The starting design was an antibody Fv that sat across the strands and neighboring helices of small ribosomal subunit protein uS19c, touching it with both VH and VL. All structures and binding effects here are computed estimates that experiments would have to confirm.

Target sequence: MTRSLGKGPFVANHLLKEIEILNFGGSEEVVVTWSRASTIVPVMIGHTIAIHNGREHLPIYITDRMVGHKLGEFAPTRTFRGHARNDKKSRR

Starting design: VH: EVTLKESGPALVKPTQTLTLTCTFSGFSLSAKGPIFGWIRQPPGKALEWLANIVTSDSKMYNPSLKNRLTISKDTSKNQVVLTMTNMDPVDTATYYCARSEGVNLAVWGQGTMVTVSS VL: DIQMTQSPSSLSASVGDRVTITCLASEDIFLMLAWYQQKPGKAPKLLIYAADDLHSGVPSRFSGSGSGTDYTLTISSLQPEDFATYYCQQTLILLFTFGGGTKVEIK

In silico complex, binder last:
């Protein structure tokens, strides 16, 4: 579900739709996405999402501890991207 | 309970292709399908991951070996198969298959020793 | 890919000792770390997942800790059955990588 207004999380429509289709059908397929800005939401837990890092898609298994983070946080593109975007604190 | 058993040749000559089969049995209570992986260990050395398979269309390979590896899964036969081409004496190792719970490799086969020599 | 550096490569300890093994990742792995125990001639056995969660049947003397790039396995009171080689593994990216191993030997 995509929310563009206020403080709600952004999830690319195609990504959310693909996840919902997989959940409905019980499929185990890996979801491939370029949407590094999408926020991880609970319906994604247990899926493997391959996230583009500028060169390739890196397959990441989605856990409950990742909810609320952006997909791109788990597929760093360069050494400095982790520094320059946010002062990250692990949800741990 | 899930169990895994590796099978394949104990001896392979250099340049030959190795084919290993992992046969799994039992049932997991996990709602998601597992990741199956192959890991090898040369005598006295560390573990080295080779490949993972989630589905027939979702396979991952160790980048340093990807041109030599093929992984496949046949759920109807309860098998995961690894093929490794152009074997060399440095590929002598114990080869393990493993099955995940979530992302963690919780169930391992006993391993099969493969020696590559003339 | 994510490199895992494990230290020490070996150590000697006595029964009852507190043992600490360190695992360093080349980048943040967000607690996505597993520890395995391997005895000679046997397959690895999962001990700890998600950095600090004990796998089923693992004794409470084993514990994991850490965050970011720095992780630690601790055995609070070493038992005779704990003499083995221990491996860490990152599980964030499904192109798995293992540490080089730590052999724990009897003193």
């Amino acid at each position: 579900m995509t929310r563009s207004l206020g403080k709600g999380p952004f999830v690319a429509n195609h990504l959310l739709k693909e996840i919902e289709i997989l959940n409905f059908g019980g499929s185990e397929e890996v979801v491939v996405t370029w949407s590094r800005a999408s926020t991880i939401v609970p319906v994604m837990i247990g899926h493997t999402i391959a996230i583009h890092n500028g060169r390739e898609h890196l397959p990441i298994y989605i856990t409950d501890r990742m909810v609320g983070h952006k997909l791109g946080e788990f597929a760093p593109t360069r050494t400095f991207r982790g520094h320059a975007r946010n002062d990250k604190k692990s949800r741990r | 309970e899930v169990t895994l058993k590796e099978s394949g040749p104990a001896l392979v000559k250099p340049t030959q292709t190795l084919t290993l089969t992992c046969t799994f049995s039992g049932f997991s209570l996990s709602a998601k399908g597992p990741i199956f992986g192959w890991i090898r260990q040369p005598p006295g050395k560390a573990l080295e991951w080779l490949a993972n398979i989630v589905t027939s269309d979702s396979k991952m390979y160790n980048p340093s070996l990807k041109n030599r590896l093929t992984i496949s899964k046949d759920t109807s036969k309860n098998q995961v198969v690894l093929t490794m081409t152009n074997m060399d004496p440095v590929d002598t190792a114990t080869y393990y298959c493993a099955r995940s719970e979530g992302v963690n490799l919780a169930v391992w086969g006993q391993g099969t020793m493969v020696t590559v020599s003339s | 890919d994510i490199q895992m550096t494990q230290s020490p490569s070996s150590l000697s300890a006595s029964v009852g000792d507190r043992v600490t093994i360190t695992c360093l990742a080349s980048e943040d792995i967000f607690l996505m770390l597993a520890w395995y125990q391997q005895k000679p001639g046997k397959a690895p056995k999962l001990l700890i997942y998600a950095a600090d969660d004990l796998h089923s049947g693992v004794p409470s003397r084993f514990s994991g800790s850490g965050s970011g790039t720095d992780y630690t396995l601790t055995i609070s009171s070493l038992q005779p059955e704990d003499f083995a080689t221990y491996y860490c593994q990152q599980t964030l990216i499904l192109l798995f990588t293992f540490g080089g191993g730590t052999k724990v030997e009897i003193k």

With each chain numbered sequentially, VL Leu92, Ile93 and Leu94 in CDR-L3 covered a hydrophobic patch around target Pro59, Ile60 and Phe74. VL Asp52 and Asp53 formed salt bridges with target Arg65, while CDR-H2 lay along the target loop of Glu28, Glu29 and Val30. This was the first working design.

Trial 1, VL Leu95Asp, was predicted to bind far worse than the working design. The leucine had no steady target contact, yet the variant could not be placed with confidence. A charge beside the hydrophobic residues of CDR-L3 may have been costly to bury or may have disturbed the loop.

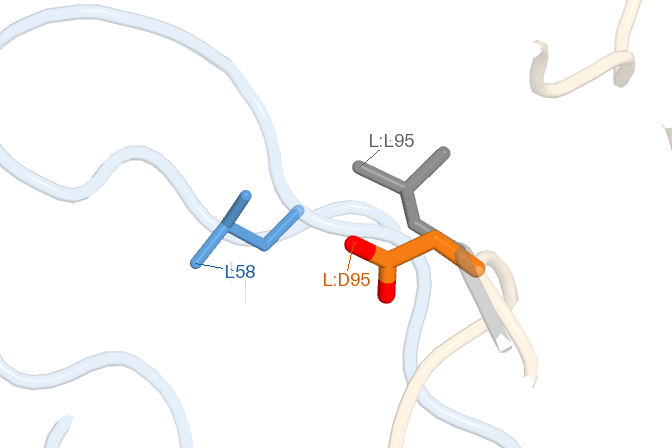
VL Leu95Asp laid onto the earlier pose near target Leu58, with the old side chain gray, the new one orange and the target blue. Only one of the repeated predictions is pictured each time, with dashes for its possible hydrogen bonds; the text counts only contacts that most of the models share.

Trial 2 combined VH Ser58Pro and Val103Leu, and the modelled hold became far looser. VH Ser58 had hydrogen-bonded to the backbone of target Val30, and VH Val103 had rested against target Tyr61. No reliable complex emerged. Proline removes the hydroxyl and restricts the backbone, but its effect could not be separated from that of the larger leucine.

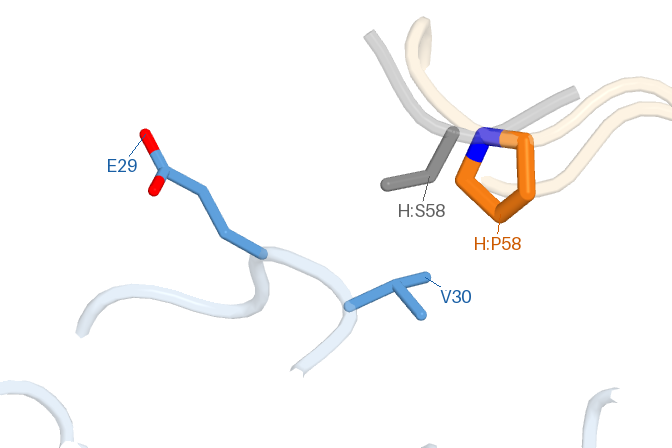
VH Ser58Pro beside target Glu29 and Val30.

For trial 3, VH Ser58Phe with VL Leu31Arg and Leu92Val, predicted affinity declined. The variant's placement was uncertain, leaving only the old contacts as clues. Phenylalanine could not copy the serine's hydrogen bond, arginine put a positive charge where leucine had touched target Arg92, and valine offered less reach toward target Ile60 and Phe74.

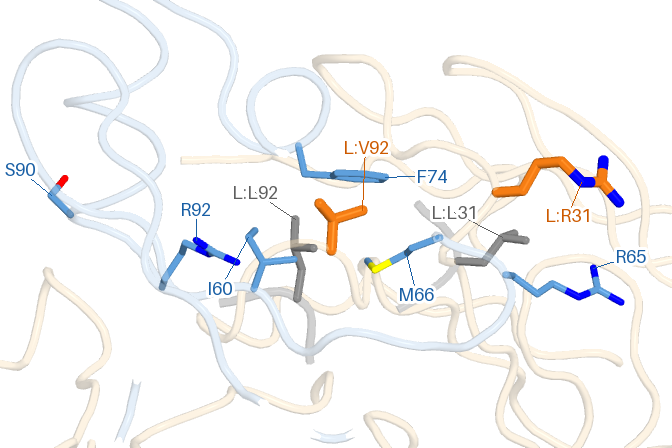
VL Leu92Val and Leu31Arg with target Ile60, Arg65, Phe74 and Arg92.

Trial 4, VL Met32Val, Asp52Met and Leu92Met, was computed to be worse than the working design. VL Met32 had leaned on target Thr63 and Met66, and VL Asp52 had paired with target Arg65. No clear binding arrangement was found; lost charge pairing and altered packing were both possible causes.

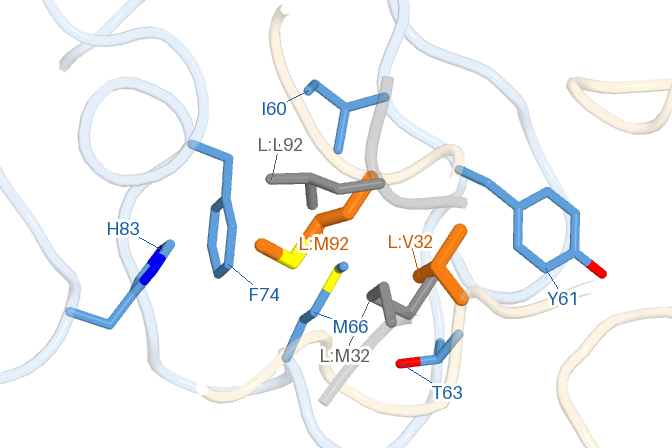
VL Leu92Met and Met32Val with target Ile60, Thr63, Met66 and Phe74.

Trial 5 introduced VH Lys32Arg, and the predicted hold was neither tighter nor looser. Like lysine, arginine lay against target Gly46 and hydrogen-bonded to His47, and it added a bond to target Asn23. Exposed polar contacts compete with water, which may explain the lack of gain. The lysine stayed.

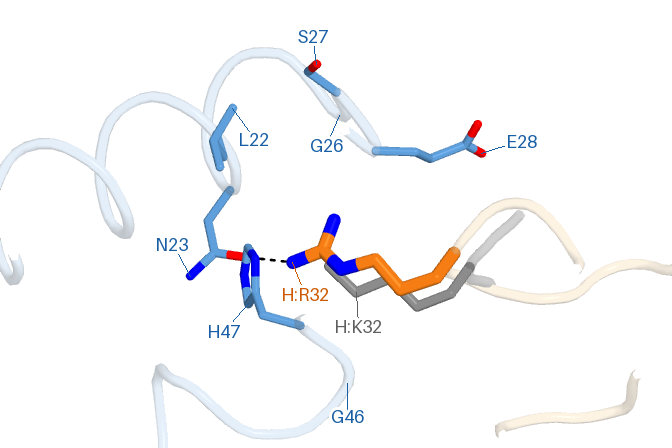
VH Lys32Arg near target Asn23, Gly46 and His47.

For trial 6, VH Ser58Thr with VL Phe30Tyr, expected affinity fell. Threonine added a methyl group to a side chain that had touched target Val30, and tyrosine added a hydroxyl to the ring that had met target Phe74. Conservative as both mutations were, the pair left no dependable model of the complex.

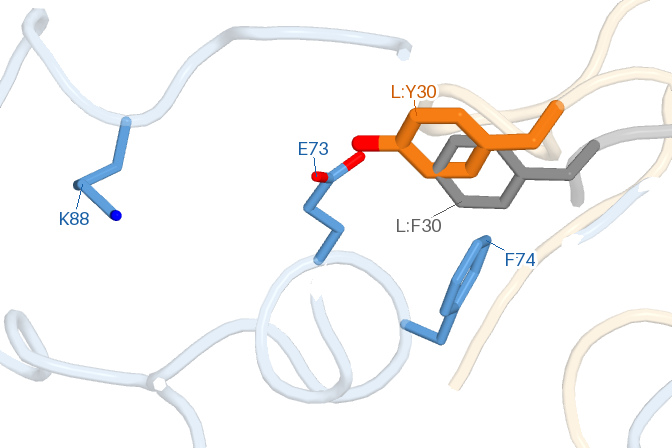
VL Phe30Tyr with target Glu73, Phe74 and Lys88.

Trial 7, VL Glu27Arg, was predicted to bind better than the working design. The glutamate in CDR-L1 had only grazed target Pro76, whereas arginine packed against it. A positive charge may also have suited nearby target Glu73. The gain came even though VL Ala50 and Asp52 lost their bonds to target Arg65 and VH Lys32 eased off target Gly46. The mutation was carried forward.

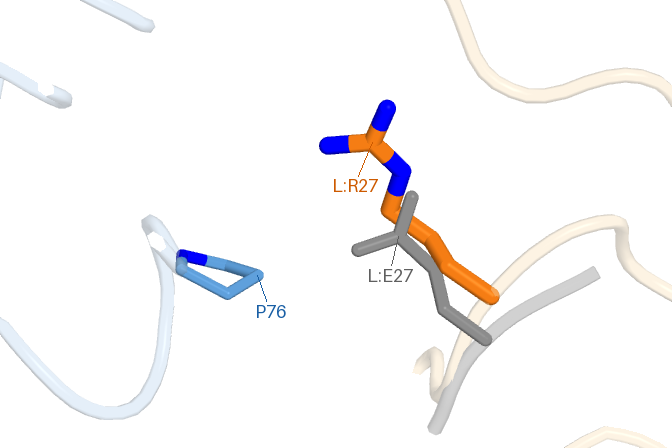
VL Glu27Arg beside target Pro76.

Trial 8 brought VH Asp57Leu with VL Asp53Asn and Leu94Thr, and the computed hold loosened greatly. Removing VH Asp57 should have relieved repulsion from target Glu29. However, asparagine gave up the charge that paired with target Arg65, and threonine shortened a side chain that had covered target Thr48 and Pro59. Those costs may have dominated, though the new contacts could not be resolved.

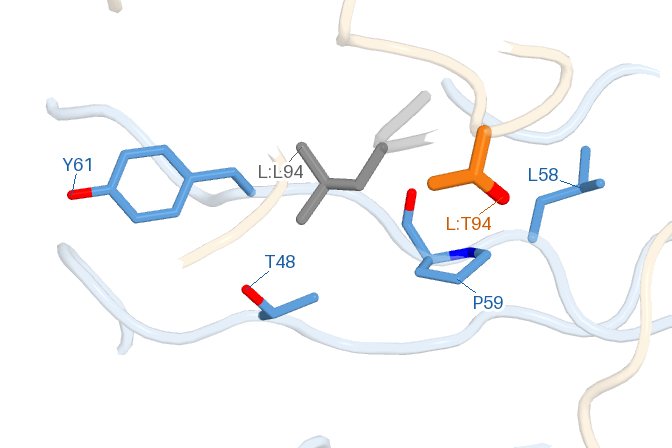
VL Leu94Thr with target Thr48, Leu58, Pro59 and Tyr61.

For trial 9, VH Thr55Asn and Asp57His with VL Leu92Phe, predicted affinity dropped sharply. VH Thr55 had lain against target Glu28 and Glu29, with VH Asp57 close by, while VL Leu92 had fitted against target Ile60 and Phe74. With both regions altered and no convincing placement, the cause remained open.

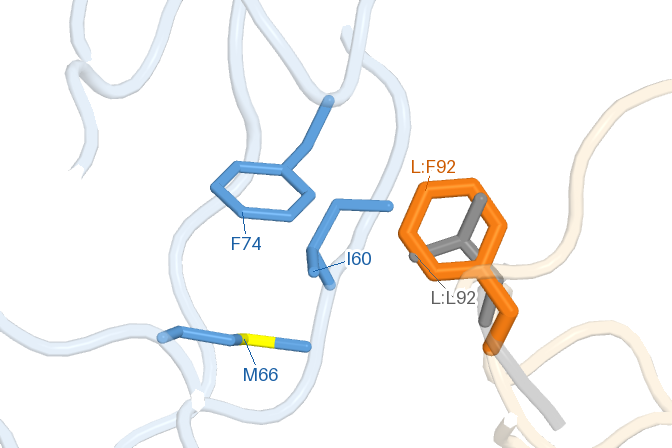
VL Leu92Phe with target Ile60, Met66 and Phe74.

Trial 10, VH Met60Tyr with VL Leu31Glu, bettered the working design in predicted binding. Tyrosine kept the methionine's contact with target Pro59, and aromatic rings often stack well on proline. The glutamate, like the leucine by then, only brushed target Arg65, though its charge was complementary. Elsewhere, VL Leu95 met target Pro59, VL Asp52 regained its salt bridge, and VH Val54 settled against target Val30 as VH Ser58 lost its hydrogen bond there. Both mutations were kept, their separate contributions unknown.

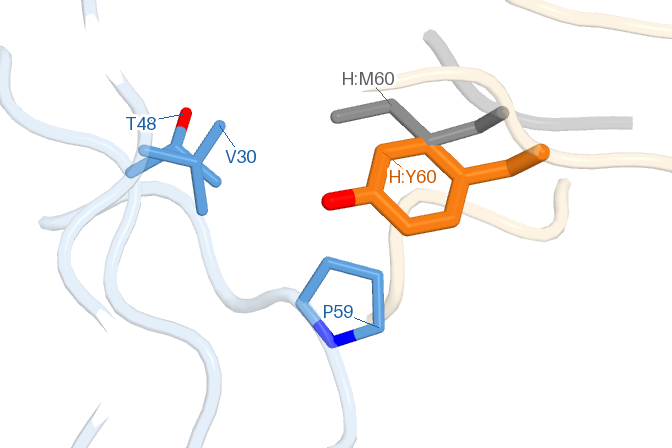
VH Met60Tyr with target Val30, Thr48 and Pro59.

Trial 11 paired VH Gly102Phe with VL Leu92Phe, and the modelled grip was much looser. The VH ring pressed on target Tyr61, which glycine had scarcely reached, and the VL ring extended its contact from target Ile60 to Met66 and Phe74. Meanwhile, VL Arg27 lost a hydrogen bond to the backbone of target Phe74, and VL Leu95 left target Pro59. The added bulk may have displaced its neighbors.

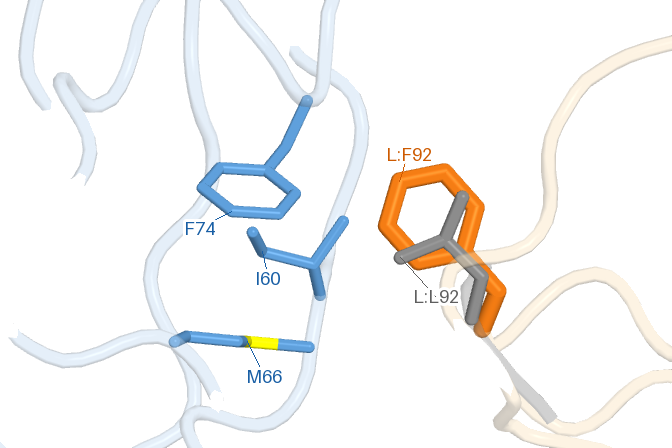
VL Leu92Phe among target Ile60, Met66 and Phe74.

For trial 12, VH Ala31Lys with VL Ile93Arg, computed affinity fell steeply. Neither residue at VH position 31 made steady contact. The arginine still lay on target Ile60, but its charge probably suited that hydrophobic surface poorly. Although VL Glu31 gained contact with target Arg65, VL Arg27 lost its bond to target Phe74 and VH Thr55 slipped off target Glu28.

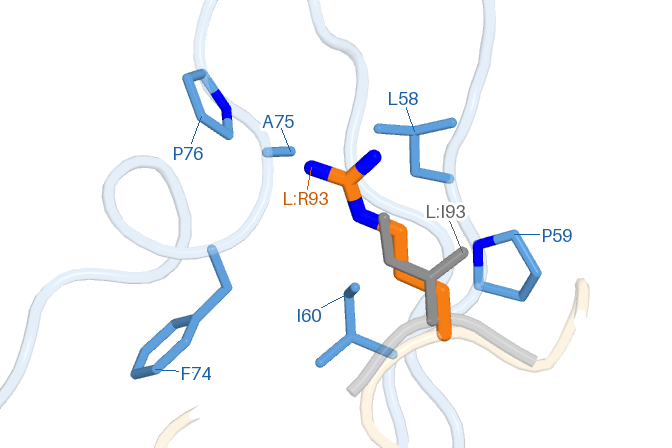
VL Ile93Arg with target Pro59, Ile60, Phe74 and Pro76.

Trial 13, VH Thr55Lys with Ser58Arg, was predicted to be far worse than the working design. Positive charges might seem a match for target Glu28 and Glu29, but neither formed a salt bridge. Lysine kept contact with target Glu28 while losing Glu29, and arginine touched target Val30 as serine had. VH Val54 lost its packing and VL Asp52 its salt bridge, suggesting that the long side chains shifted the fit.

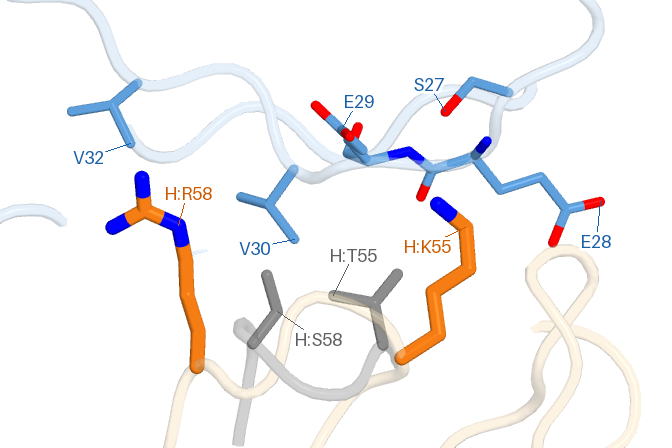
VH Thr55Lys and Ser58Arg along target Glu28, Glu29 and Val30.

Trial 14 combined VH Val54Leu with VL Glu31Leu and Met32Asp, and the predicted hold tightened. VL Asp32 traded the methionine's packing on target Thr63 and Met66 for a salt bridge to target Arg65, which VL Asp52 gave up. The restored VL Leu31 lay against the same arginine, and VL Arg27 gained packing on target Phe74. VH Leu54 only skimmed target Val30 and Thr48, and VH Ser58 also eased away. Engaging both the charge and the hydrocarbon stem of target Arg65 plausibly helped, though no mutation was tested alone. All three joined the working design.

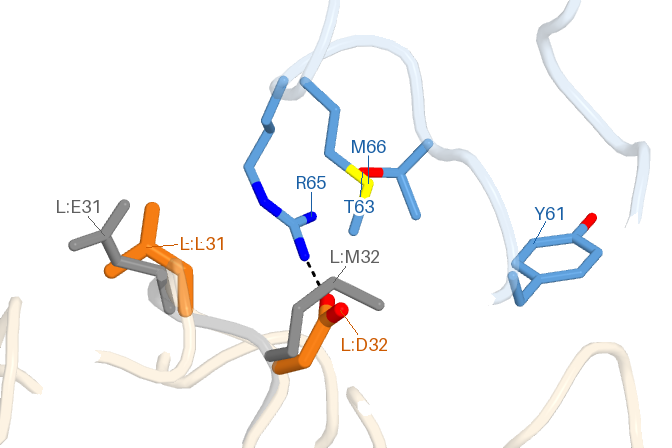
VL Met32Asp and Glu31Leu with target Thr63, Arg65 and Met66.

For trial 15, VH Lys32Leu with Ser56Ala, expected affinity held steady. Leucine lost the lysine's faint contacts, while alanine touched target Glu28 as well as Glu29. VH Thr55 replaced VH Gly33 in hydrogen-bonding to target Glu28, VH Pro34 met target Tyr61, and VL Arg27 lost its packing on target Phe74. The exchanges apparently balanced, and neither mutation was kept.

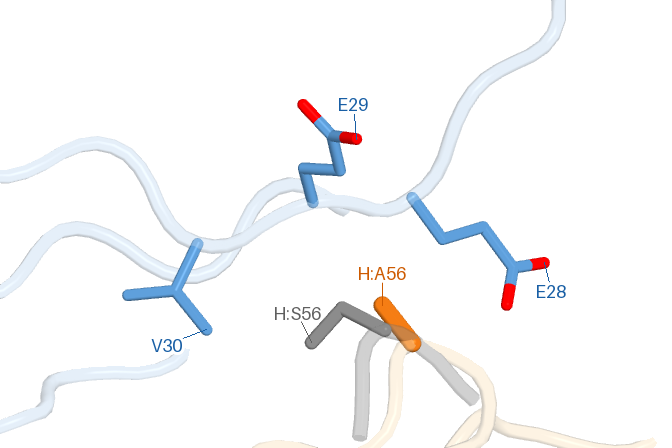
VH Ser56Ala beside target Glu28, Glu29 and Val30.

Trial 16, VH Thr55Asn and Ser58Ile with VL Leu31Trp, was computed to bind worse than the working design. Asparagine weakened the contact with target Glu28, while isoleucine made fuller contact with target Val30. Tryptophan lay on target Arg65 as leucine had, but that arginine switched from VL Asp32 to VL Ala50 and Asp52. VL Arg27 also lost packing on target Phe74. These shifts may have outweighed a new backbone hydrogen bond between VL Leu92 and target Tyr61.

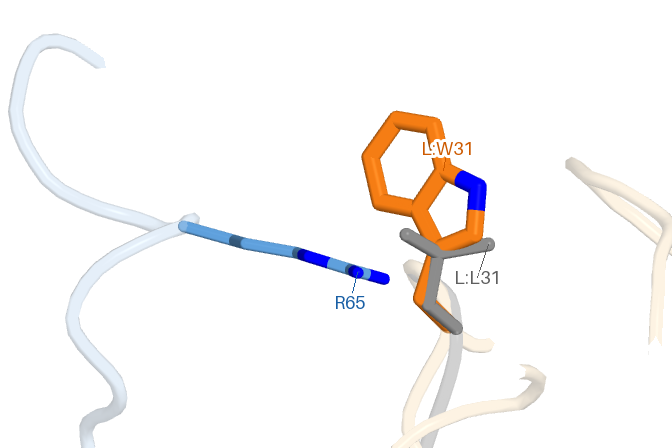
VL Leu31Trp beside target Arg65.

The best design overall came from trial 14 and was predicted to bind far better than the start, with a confidently modelled interface. It carried VH Val54Leu and Met60Tyr with VL Glu27Arg and Met32Asp.

Final design: VH: EVTLKESGPALVKPTQTLTLTCTFSGFSLSAKGPIFGWIRQPPGKALEWLANILTSDSKYYNPSLKNRLTISKDTSKNQVVLTMTNMDPVDTATYYCARSEGVNLAVWGQGTMVTVSS VL: DIQMTQSPSSLSASVGDRVTITCLASRDIFLDLAWYQQKPGKAPKLLIYAADDLHSGVPSRFSGSGSGTDYTLTISSLQPEDFATYYCQQTLILLFTFGGGTKVEIK

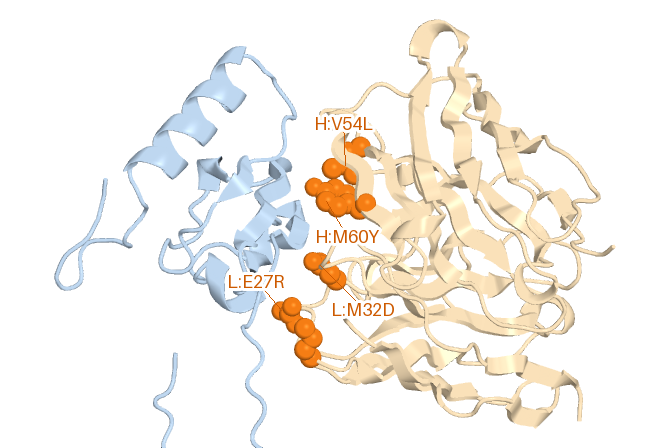
The final complex, with the target pale blue, the binder pale orange and side chains that differ from the start as orange spheres.

Against this target, the predictions favored aliphatic side chains at VL 92 to 95 over target Pro59 and Ile60, with tyrosine at VH 60 sharing the proline and valine at VH 103 against target Tyr61. They favored aspartate at VL 32 and leucine at VL 31 around target Arg65. Near target Phe74 and Pro76, they favored keeping VL Phe30 and placing arginine at VL 27, the only gain traced to a single mutation. Small residues at VH 55, 56 and 58 suited the target's acidic loop.

The predictions argued against charge at VL 95 and, less certainly because the mutations came in combinations, against arginine at VL 93, long basic side chains in CDR-H2, and replacing VL Leu92 or VH Ser58.